The starting design was an antibody Fv, a heavy and a light variable domain, set against a DUF982 domain-containing protein from Frigidibacter. All structures and binding effects here were computed, not measured, and may be mistaken.

Target sequence: MADWIKAVRLADDHGGRGILSVRGPVQAEVLMSSDRWPGVEGQKMSEARRLNLFAITGLVADEVARNAFVAAAREGGLRIIES

Starting design: VH: QVQLQESGPGLVKPSETLSLTCTVSGGSIIGRFGPLGWIRQPPGKGLEWIGSILYGGIIMYNPSLKSRVTISVDTSKNQFSLKMNSMTAADTAVYYCARVTIKLIEIGGTLRLEMKNYWGQGTLVTVSS VL: QSALTQPPSVSGAPGQRVAISCTGSSADNGAGYRFHWYQQLPRTAPKLLIYGNNKRASGVPDRFSGSQSGTSASLVITGLQPEDEADYFCQSLDEPEDALVFGTGTKVTVL

Backbone model:
């Protein structure tokens, strides 16, 4: 399973939830397609879903998918926790 | 085990609509991480991607064909389909359906992804008056 | 500009090494985009040979290998066998067009 070297950690400051740790494109897609994903799908989320699939299937590097997921999370109003 | 089979007419008149169906056996068409696709190959020429169905209902189309192509899935019949409007002689080709599946495999206690691809045998579609 | 260019043909004697290039003309760098390779034996459907630049599909012999440098990819066949005589196609994502693109194809001839 291809995991990112550095997980993406997310906080939903308005949802009252804890920190989510996303370690790869499979987890990212599961999260983006879930009830927990905030907001309406925008341009960054659409791009992230496509690029994460292509990372899963081998046409895109894992870090390209990670960067797209980070952009989608910011578009959705989630805060990225740097560590 | 997993097999794909194209079905539909082998002869289509100019300006008519091509309708092809791919039936999947030996495995479910339902899968989050396995794209379904249509590819064609004119006789003696190379491969041209027509379009793919991705998870979540996302569909991608070849931009040069997008205006006249529709791809759909029927999970209850384990099938996916291609419709292509306004056929011309340039659309004469072998049409393939294809699928990629991704399976988790344990090797020595380590989980790995195994990617397998499956293609139908192809069906020749001739556009002729 | 989104075409993947391959040589039309390459040839080699049994046991020799052949290499097939696949070159993109896209403005996108090749650092984040990877290549698949397909083998198409005469009168058969294509089959996946190499994915993600350098991973062999199940059942593919280790004499097949792939690599990438920039926007160019290479498939190498060592120890060429008569059964390797086929057409070979690369594939990548054309991100500006949001499309999957096949290369022009290379016929490998075993002398």
């Amino acid at each position: 399973m291809a995991d990112w070297i550095k997980a993406v950690r997310l906080a939903d400051d308005h949802g009252g939830r804890g920190i989510l740790s996303v370690r790869g494109p499979v987890q990212a897609e599961v999260l983006m397609s879930s009830d927990r994903w905030p907001g309406v799908e925008g341009q960054k989320m659409s791009e992230a879903r496509r690029l994460n699939l292509f990372a899963i299937t081998g046409l895109v590097a894992d870090e390209v998918a990670r960067n797209a997921f980070v952009a989608a999370a910011r578009e959705g109003g989630l805060r990225i926790i740097e560590s | 085990q997993v097999q794909l089979q194209e079905s539909g007419p082998g002869l289509v008149k100019p300006s008519e609509t091509l309708s092809l169906t791919c039936t999947v056996s030996g495995g479910s068409i339902i899968g989050r991480f396995g794209p379904l696709g249509w590819i064609r190959q004119p006789p003696g020429k190379g491969l041209e991607w027509i379009g793919s169905i991705l998870y979540g209902g996302i569909i991608m189309y070849n931009p040069s064909l997008k205006s006249r192509v529709t791809i759909s899935v029927d999970t209850s019949k384990n099938q996916f389909s291609l419709k292509m409007n306004s056929m011309t002689a340039a659309d004469t080709a072998v049409y393939y359906c294809a699928r990629v599946t991704i399976k988790l495999i344990e090797i020595g206690g380590t989980l790995r992804l195994e990617m397998k691809n499956y293609w139908g045998q192809g069906t020749l579609v001739t556009v002729s008056s | 500009q989104s075409a993947l260019t391959q040589p039309p043909s390459v040839s080699g004697a049994p046991g020799q090494r052949v290499a097939i290039s696949c070159t993109g003309s896209s403005a996108d760098n090749g650092a984040g985009y990877r290549f698949h390779w397909y083998q198409q034996l005469p009168r058969t459907a294509p089959k996946l040979l190499i994915y993600g630049n350098n991973k062999r599909a199940s059942g593919v012999p280790d004499r097949f290998s792939g690599s990438q440098s920039g926007t160019s990819a290479s498939l190498v066949i060592t120890g060429l066998q008569p059964e390797d005589e086929a057409d070979y196609f690369c594939q990548s994502l054309d991100e500006p067009e949001d499309a999957l693109v096949f290369g022009t194809g290379t016929k490998v001839t075993v002398l």

Residues are numbered sequentially along each chain, not by an antibody scheme. Binder residues are marked heavy or light.

The Fv sat across a helical face of the target and the loop that followed it. Heavy F33, in CDR-H1, lay against target V26, E29 and I56, while heavy R32 hydrogen-bonded to target S33. CDR-H2 covered target R49, R50, L53 and F54, and CDR-H3 reached target M1, I56 and T57. CDR-L1 followed the target loop from G58 to A61, with light G32 and R34 making backbone hydrogen bonds to it. In CDR-L3, light L93 and L100 met target F54, light D98 formed a salt bridge with target R50, and light E95 lay near the like-charged target E47.

Each variant was made from the best design so far, called the template, and compared with it.

## Variant 1: light G52W

Light G52W yielded a far looser predicted binder. The CDR-L2 glycine had only grazed target G58, and with tryptophan the complex could not be modelled reliably. The largest side chain probably found no room beside the target loop. The starting design remained the template.

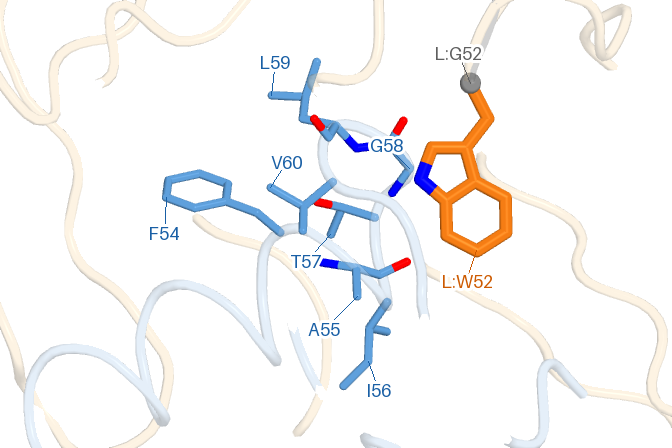
Light G52W near target T57, G58 and L59, with the old side chain gray, the new one orange and target residues blue. Dashes in these pictures mark polar contacts in a single prediction; the text follows the consensus of the predictions, so the two can differ.

## Variant 2: heavy L113K

Predicted binding with heavy L113K held. The CDR-H3 leucine had rested against target M1, whereas lysine only brushed target D3. The opposite charges formed no salt bridge, and the edit was not kept.

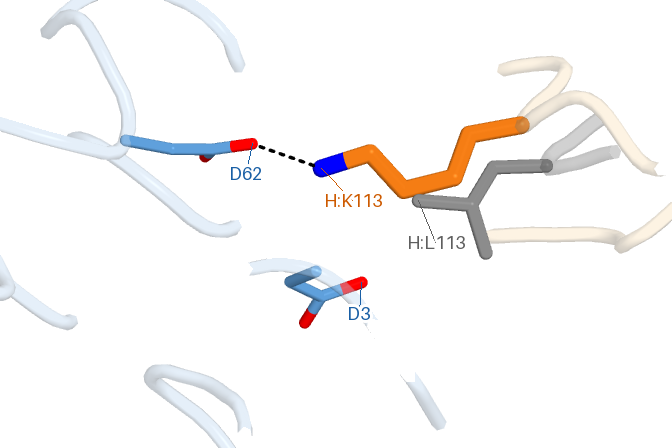
Heavy L113K with target D3 and D62.

## Variant 3: light Y33R

The computed outcome of light Y33R was a loss. The CDR-L1 tyrosine had leaned on target V60, and the arginine variant had no dependable placement. A flexible, charged side chain was presumably a poorer partner for valine than an aromatic ring. The edit was dropped.

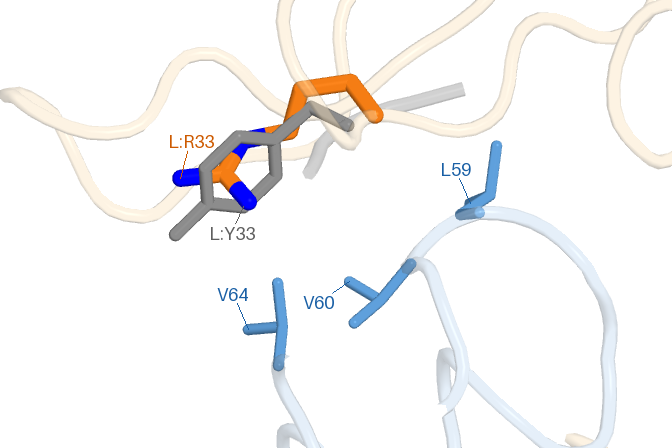
Light Y33R with target L59, V60 and V64.

## Variant 4: light Y33E

Predicted affinity following light Y33E turned out much lower. The ring that had covered target V60 was again gone, and the pose was again uncertain. Since both charges fared poorly, this spot seemed to prefer an uncharged surface. Tyrosine stayed.

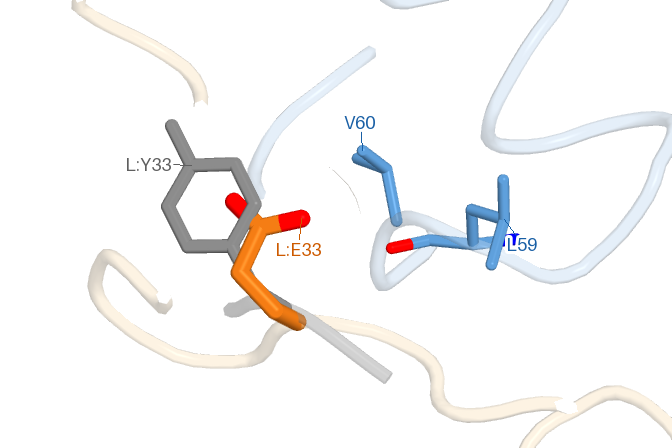
Light Y33E with target L59 and V60.

## Variant 5: heavy F33I

Heavy F33I gave a looser binder in the model. Phenylalanine had spanned target V26, E29 and I56, but isoleucine kept no consistent contact, and a new one between light R34 and target V60 did not make up for it. Both side chains are hydrophobic, so the ring's reach and flat shape probably mattered. The template was unchanged.

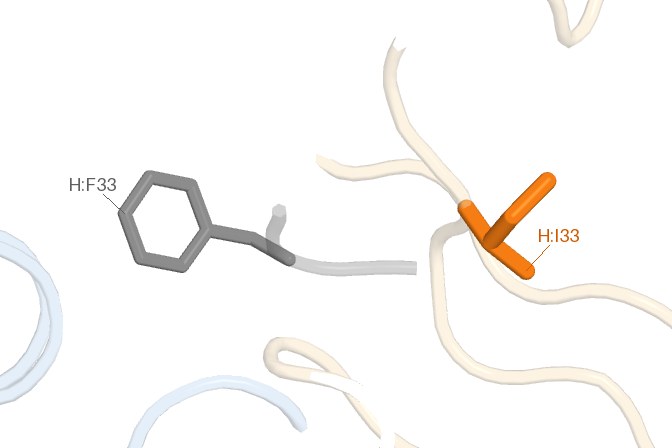
Heavy F33I, with no target residue close enough to be drawn.

## Variant 6: light L100R

Predicted binding with light L100R worsened sharply. The CDR-L3 leucine had sat against target F54, and with arginine no trustworthy pose emerged. Burying a charge in this nonpolar patch was the likely cost. Leucine was retained.

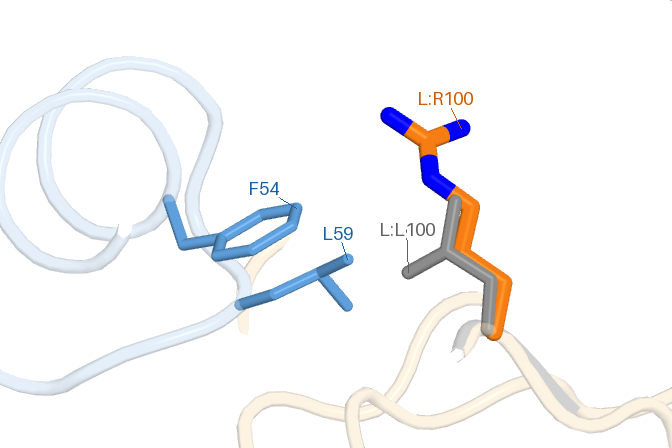
Light L100R with target F54 and L59.

## Variant 7: light G52H

The modelled outcome of light G52H was a large loss. Glycine's slight contact with target G58 gave way to a complex that could not be placed with confidence. Histidine is smaller and more polar than tryptophan yet also did badly, suggesting a need for glycine's small size or backbone freedom. The edit was discarded.

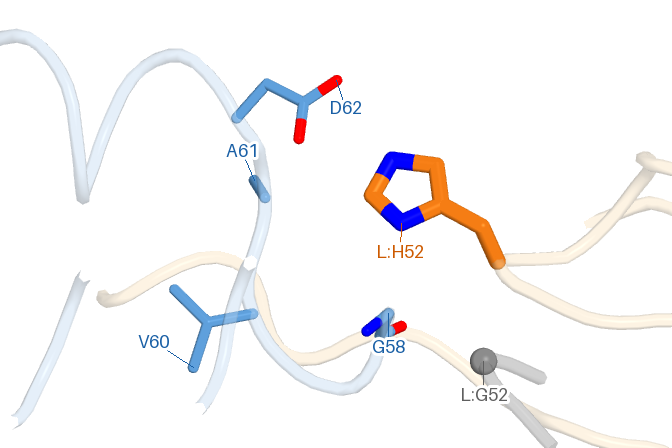
Light G52H with target G58, V60, A61 and D62.

## Variant 8: heavy L111E

Predicted affinity following heavy L111E turned out higher. The CDR-H3 leucine had scarcely met target M1, whereas the glutamate residue made a backbone-to-backbone hydrogen bond with it. Elsewhere, heavy R32 lost its bond to target S33. The new bond did not involve the side chain, so glutamate may have helped indirectly, by changing how the loop lay. This variant became the template.

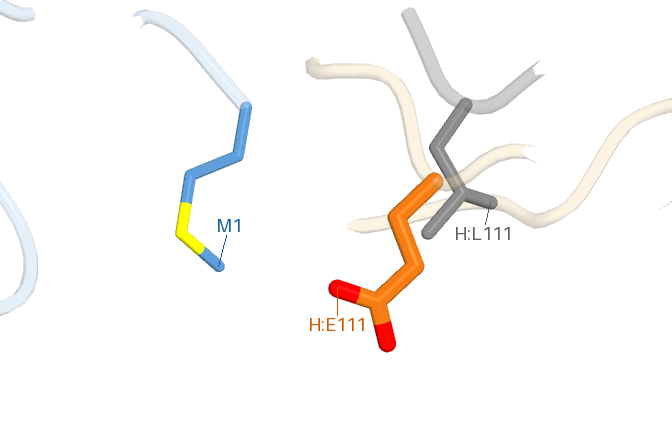
Heavy L111E with target M1.

## Variant 9: light L93P

Light L93P produced a binder expected to be far looser. Leucine had pressed against target F54, and the proline variant had no reliable pose. Proline shortens the side chain and constrains the backbone, so it could have both removed that contact and distorted CDR-L3. It was not adopted.

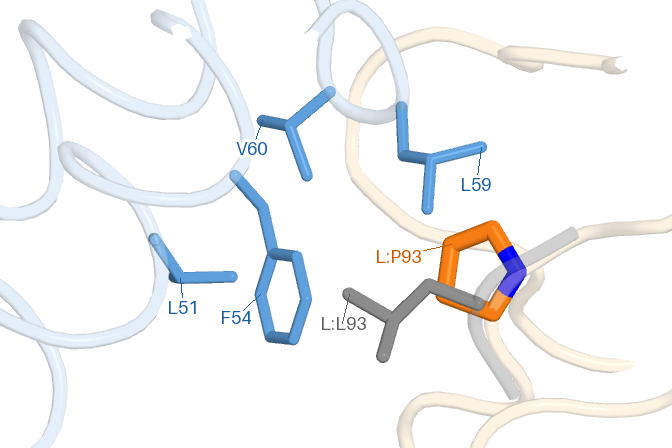
Light L93P with target L51, F54, L59 and V60.

## Variant 10: light G52H

Predicted binding with light G52H, now on the template carrying heavy E111, worsened greatly. As before, glycine had just reached target G58, and histidine left the pose unresolved. The apparent lack of room had persisted, and glycine stayed.

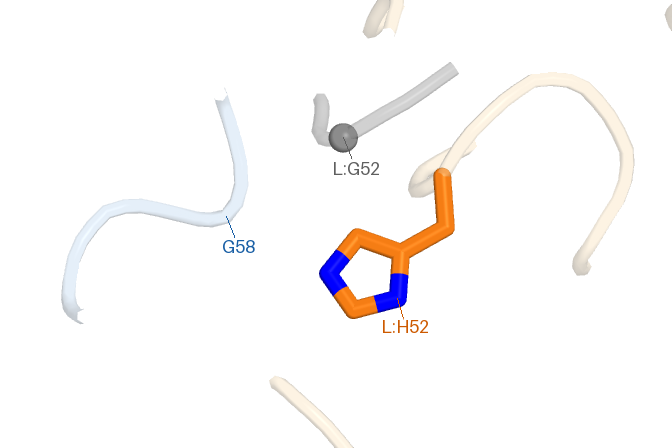
Light G52H with target G58.

## Variant 11: light Q91L

The computed outcome of light Q91L was essentially no change. Glutamine and leucine alike only skimmed target L59 from CDR-L3, although heavy L113 gained contact with target V26. The position was probably too far away for added hydrophobicity to pay, and the template stood.

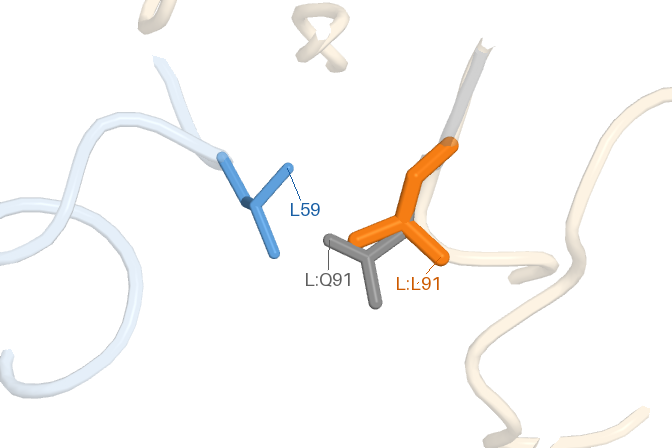
Light Q91L with target L59.

## Variant 12: light H36M

Predicted affinity following light H36M turned out far lower. The CDR-L1 histidine had hydrogen-bonded to the backbone of target T57 and lain against G58 and L59. Methionine, unable to donate that bond, kept only L59.

The heavy R32 bond to target S33 returned, and heavy L113 and light R34 gained contacts, but CDR-H2 lost contacts with target R49, L53 and F54. The histidine may therefore have helped seat the whole Fv. It was retained.

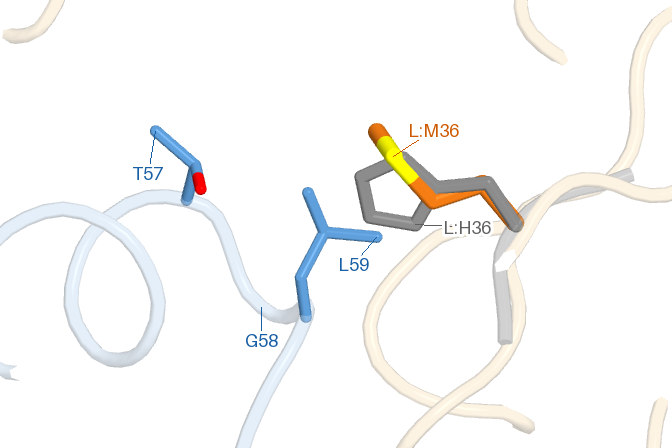
Light H36M with target T57, G58 and L59.

## Variant 13: heavy R112Q

Heavy R112Q yielded a binder predicted to be about equivalent to the template. The CDR-H3 arginine had made only glancing contact with target M1, and glutamine made none that lasted. The charge apparently contributed little, and the edit was not carried forward.

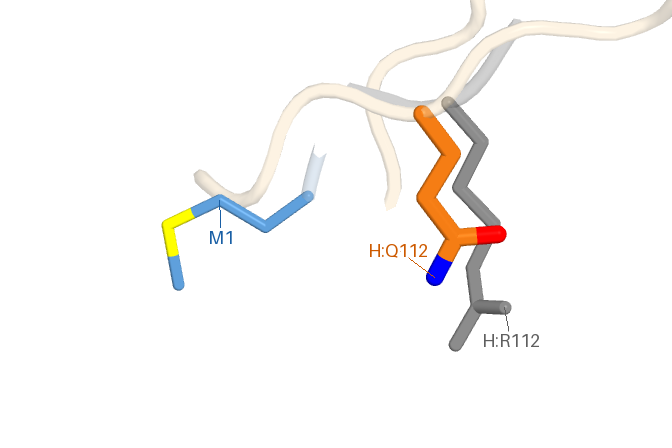
Heavy R112Q with target M1.

## Variant 14: heavy L54D

Modelled binding with heavy L54D worsened markedly. In the template, this CDR-H2 leucine lay against target L53 and F54, and with aspartate no convincing pose was found. Although target R50 was nearby, a carboxylate facing these hydrophobic residues probably lost its water without adequate compensation. Leucine stayed.

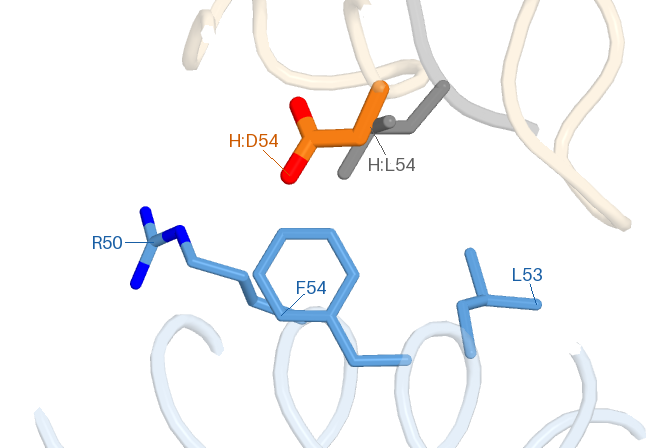
Heavy L54D with target R50, L53 and F54.

## Variant 15: heavy L113M

The predicted outcome of heavy L113M was little change. In this template leucine only grazed target V26, and methionine brushed A2, V26 and I56. Spreading such light contacts more widely seemed to add nothing, so the template was kept.

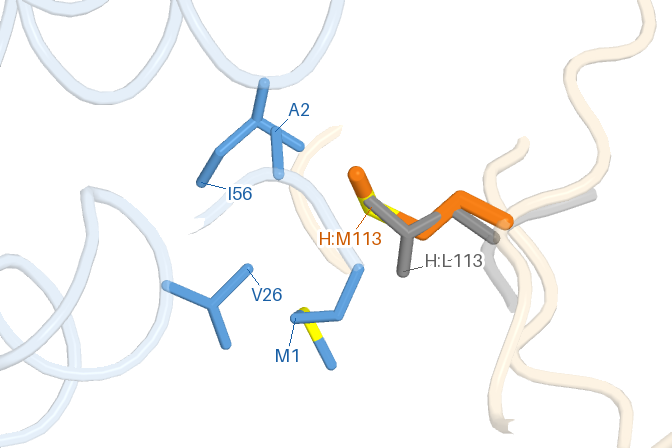
Heavy L113M with target M1, A2, V26 and I56.

## Variant 16: heavy M60D

Predicted affinity following heavy M60D turned out higher. The CDR-H2 methionine had rested on target F54, whereas aspartate lay against target R50 and formed a salt bridge with it. Heavy R32 met target E29 and regained its bond to S33, and heavy P35 reached target L53. Contacts were lost between heavy L54 and target F54, heavy I58 and target R49, and light Y33 and target V60.

The salt bridge was the likeliest source of the gain, though the wider rearrangement may have contributed. Unlike heavy position 54, this site apparently let aspartate reach a charged partner. The variant became the template.

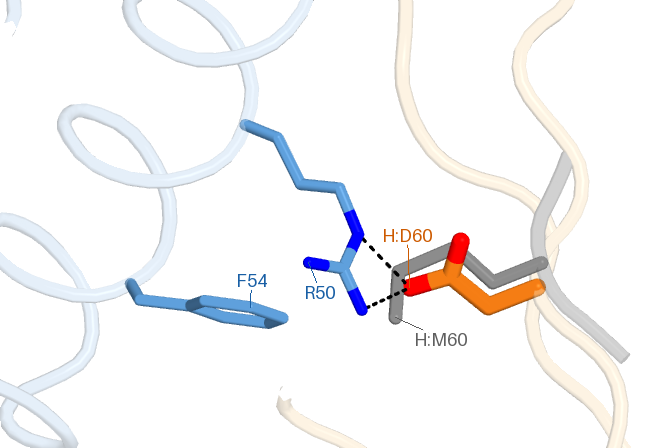
Heavy M60D with target R50 and F54.

## Variant 17: heavy L113W

Heavy L113W gave a binder computed to be on a par with the template. Leucine now sat against target I56, while tryptophan lay on M1 and V26 instead, and heavy D60 lost its close packing with target R50. The bulkier residue seemed merely to trade contacts, and it was not kept.

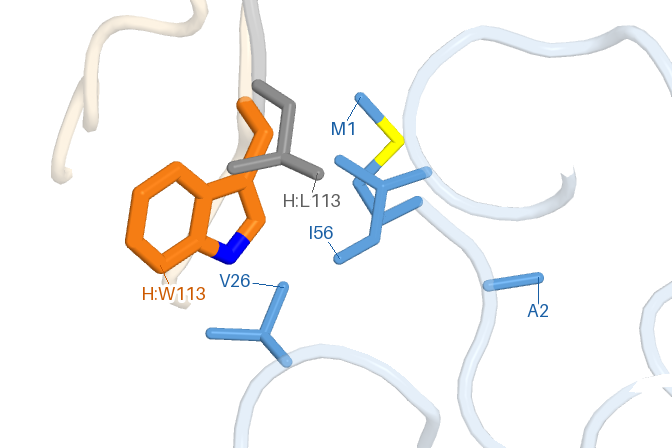
Heavy L113W with target M1, A2, V26 and I56.

## Variant 18: heavy L113Y

Predicted binding with heavy L113Y held. Tyrosine likewise exchanged target I56 for M1 and V26. Heavy P35 gained contact with target T57, and heavy Y55 bonded to the backbone of target R50 but left E29. Heavy D60 again packed less closely with target R50. These shifts apparently balanced, and leucine remained.

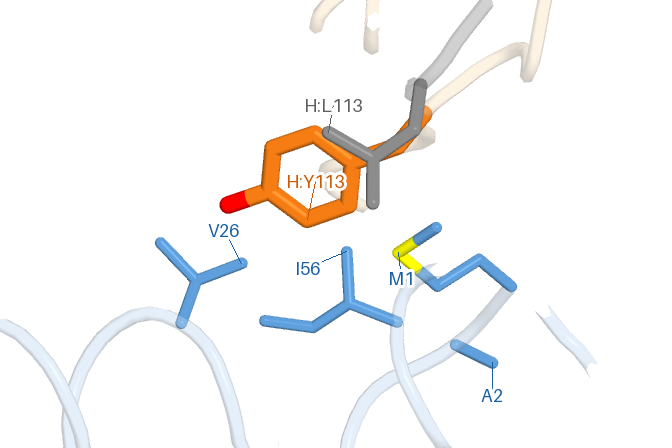
Heavy L113Y with target M1, A2, V26 and I56.

## The final design

The best design was variant 16, carrying heavy L111E and heavy M60D. It was predicted to bind far better than the start, and its interface was modelled with moderate confidence.

Final design: VH: QVQLQESGPGLVKPSETLSLTCTVSGGSIIGRFGPLGWIRQPPGKGLEWIGSILYGGIIDYNPSLKSRVTISVDTSKNQFSLKMNSMTAADTAVYYCARVTIKLIEIGGTERLEMKNYWGQGTLVTVSS VL: QSALTQPPSVSGAPGQRVAISCTGSSADNGAGYRFHWYQQLPRTAPKLLIYGNNKRASGVPDRFSGSQSGTSASLVITGLQPEDEADYFCQSLDEPEDALVFGTGTKVTVL

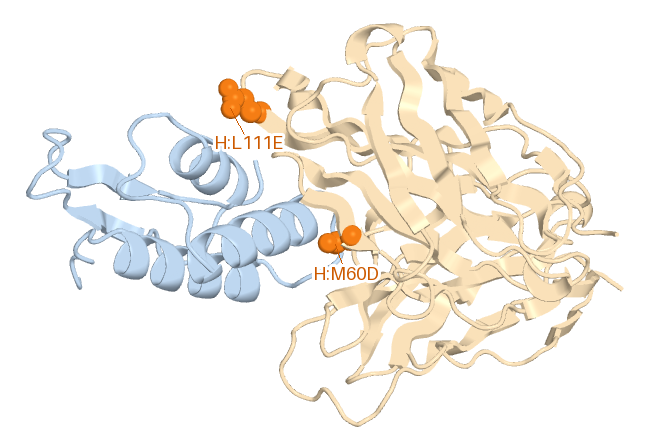
The whole final complex, with the target pale blue, the binder pale orange and the side chains that differ from the start as orange spheres.

## What the target wanted

The predictions favored nonpolar side chains over target L53, F54 and L59, supplied by leucines at heavy 54, light 93 and light 100. They favored an aromatic ring at heavy 33, against target V26, E29 and I56. Beside the hydrophobic patch, target R50 suited acidic partners, and both heavy D60 and light D98 formed salt bridges with it.

Along the target loop, the models favored histidine at light 36 to bond with the T57 backbone, glycine at light 52, and tyrosine over either charge at light 33. Light G32 and R34 kept their backbone bonds there, though neither was edited. Glutamate was preferred to leucine at heavy 111, but its bond to target M1 was not evident in the final model, leaving the reason uncertain. Heavy 112, heavy 113 and light 91 tolerated the edits tried without gain.

The edits to avoid, by these predictions, were those that put charge against nonpolar target residues, added bulk beside target G58, placed proline at light 93, or removed the ring at heavy 33 or the hydrogen-bond donor at light 36.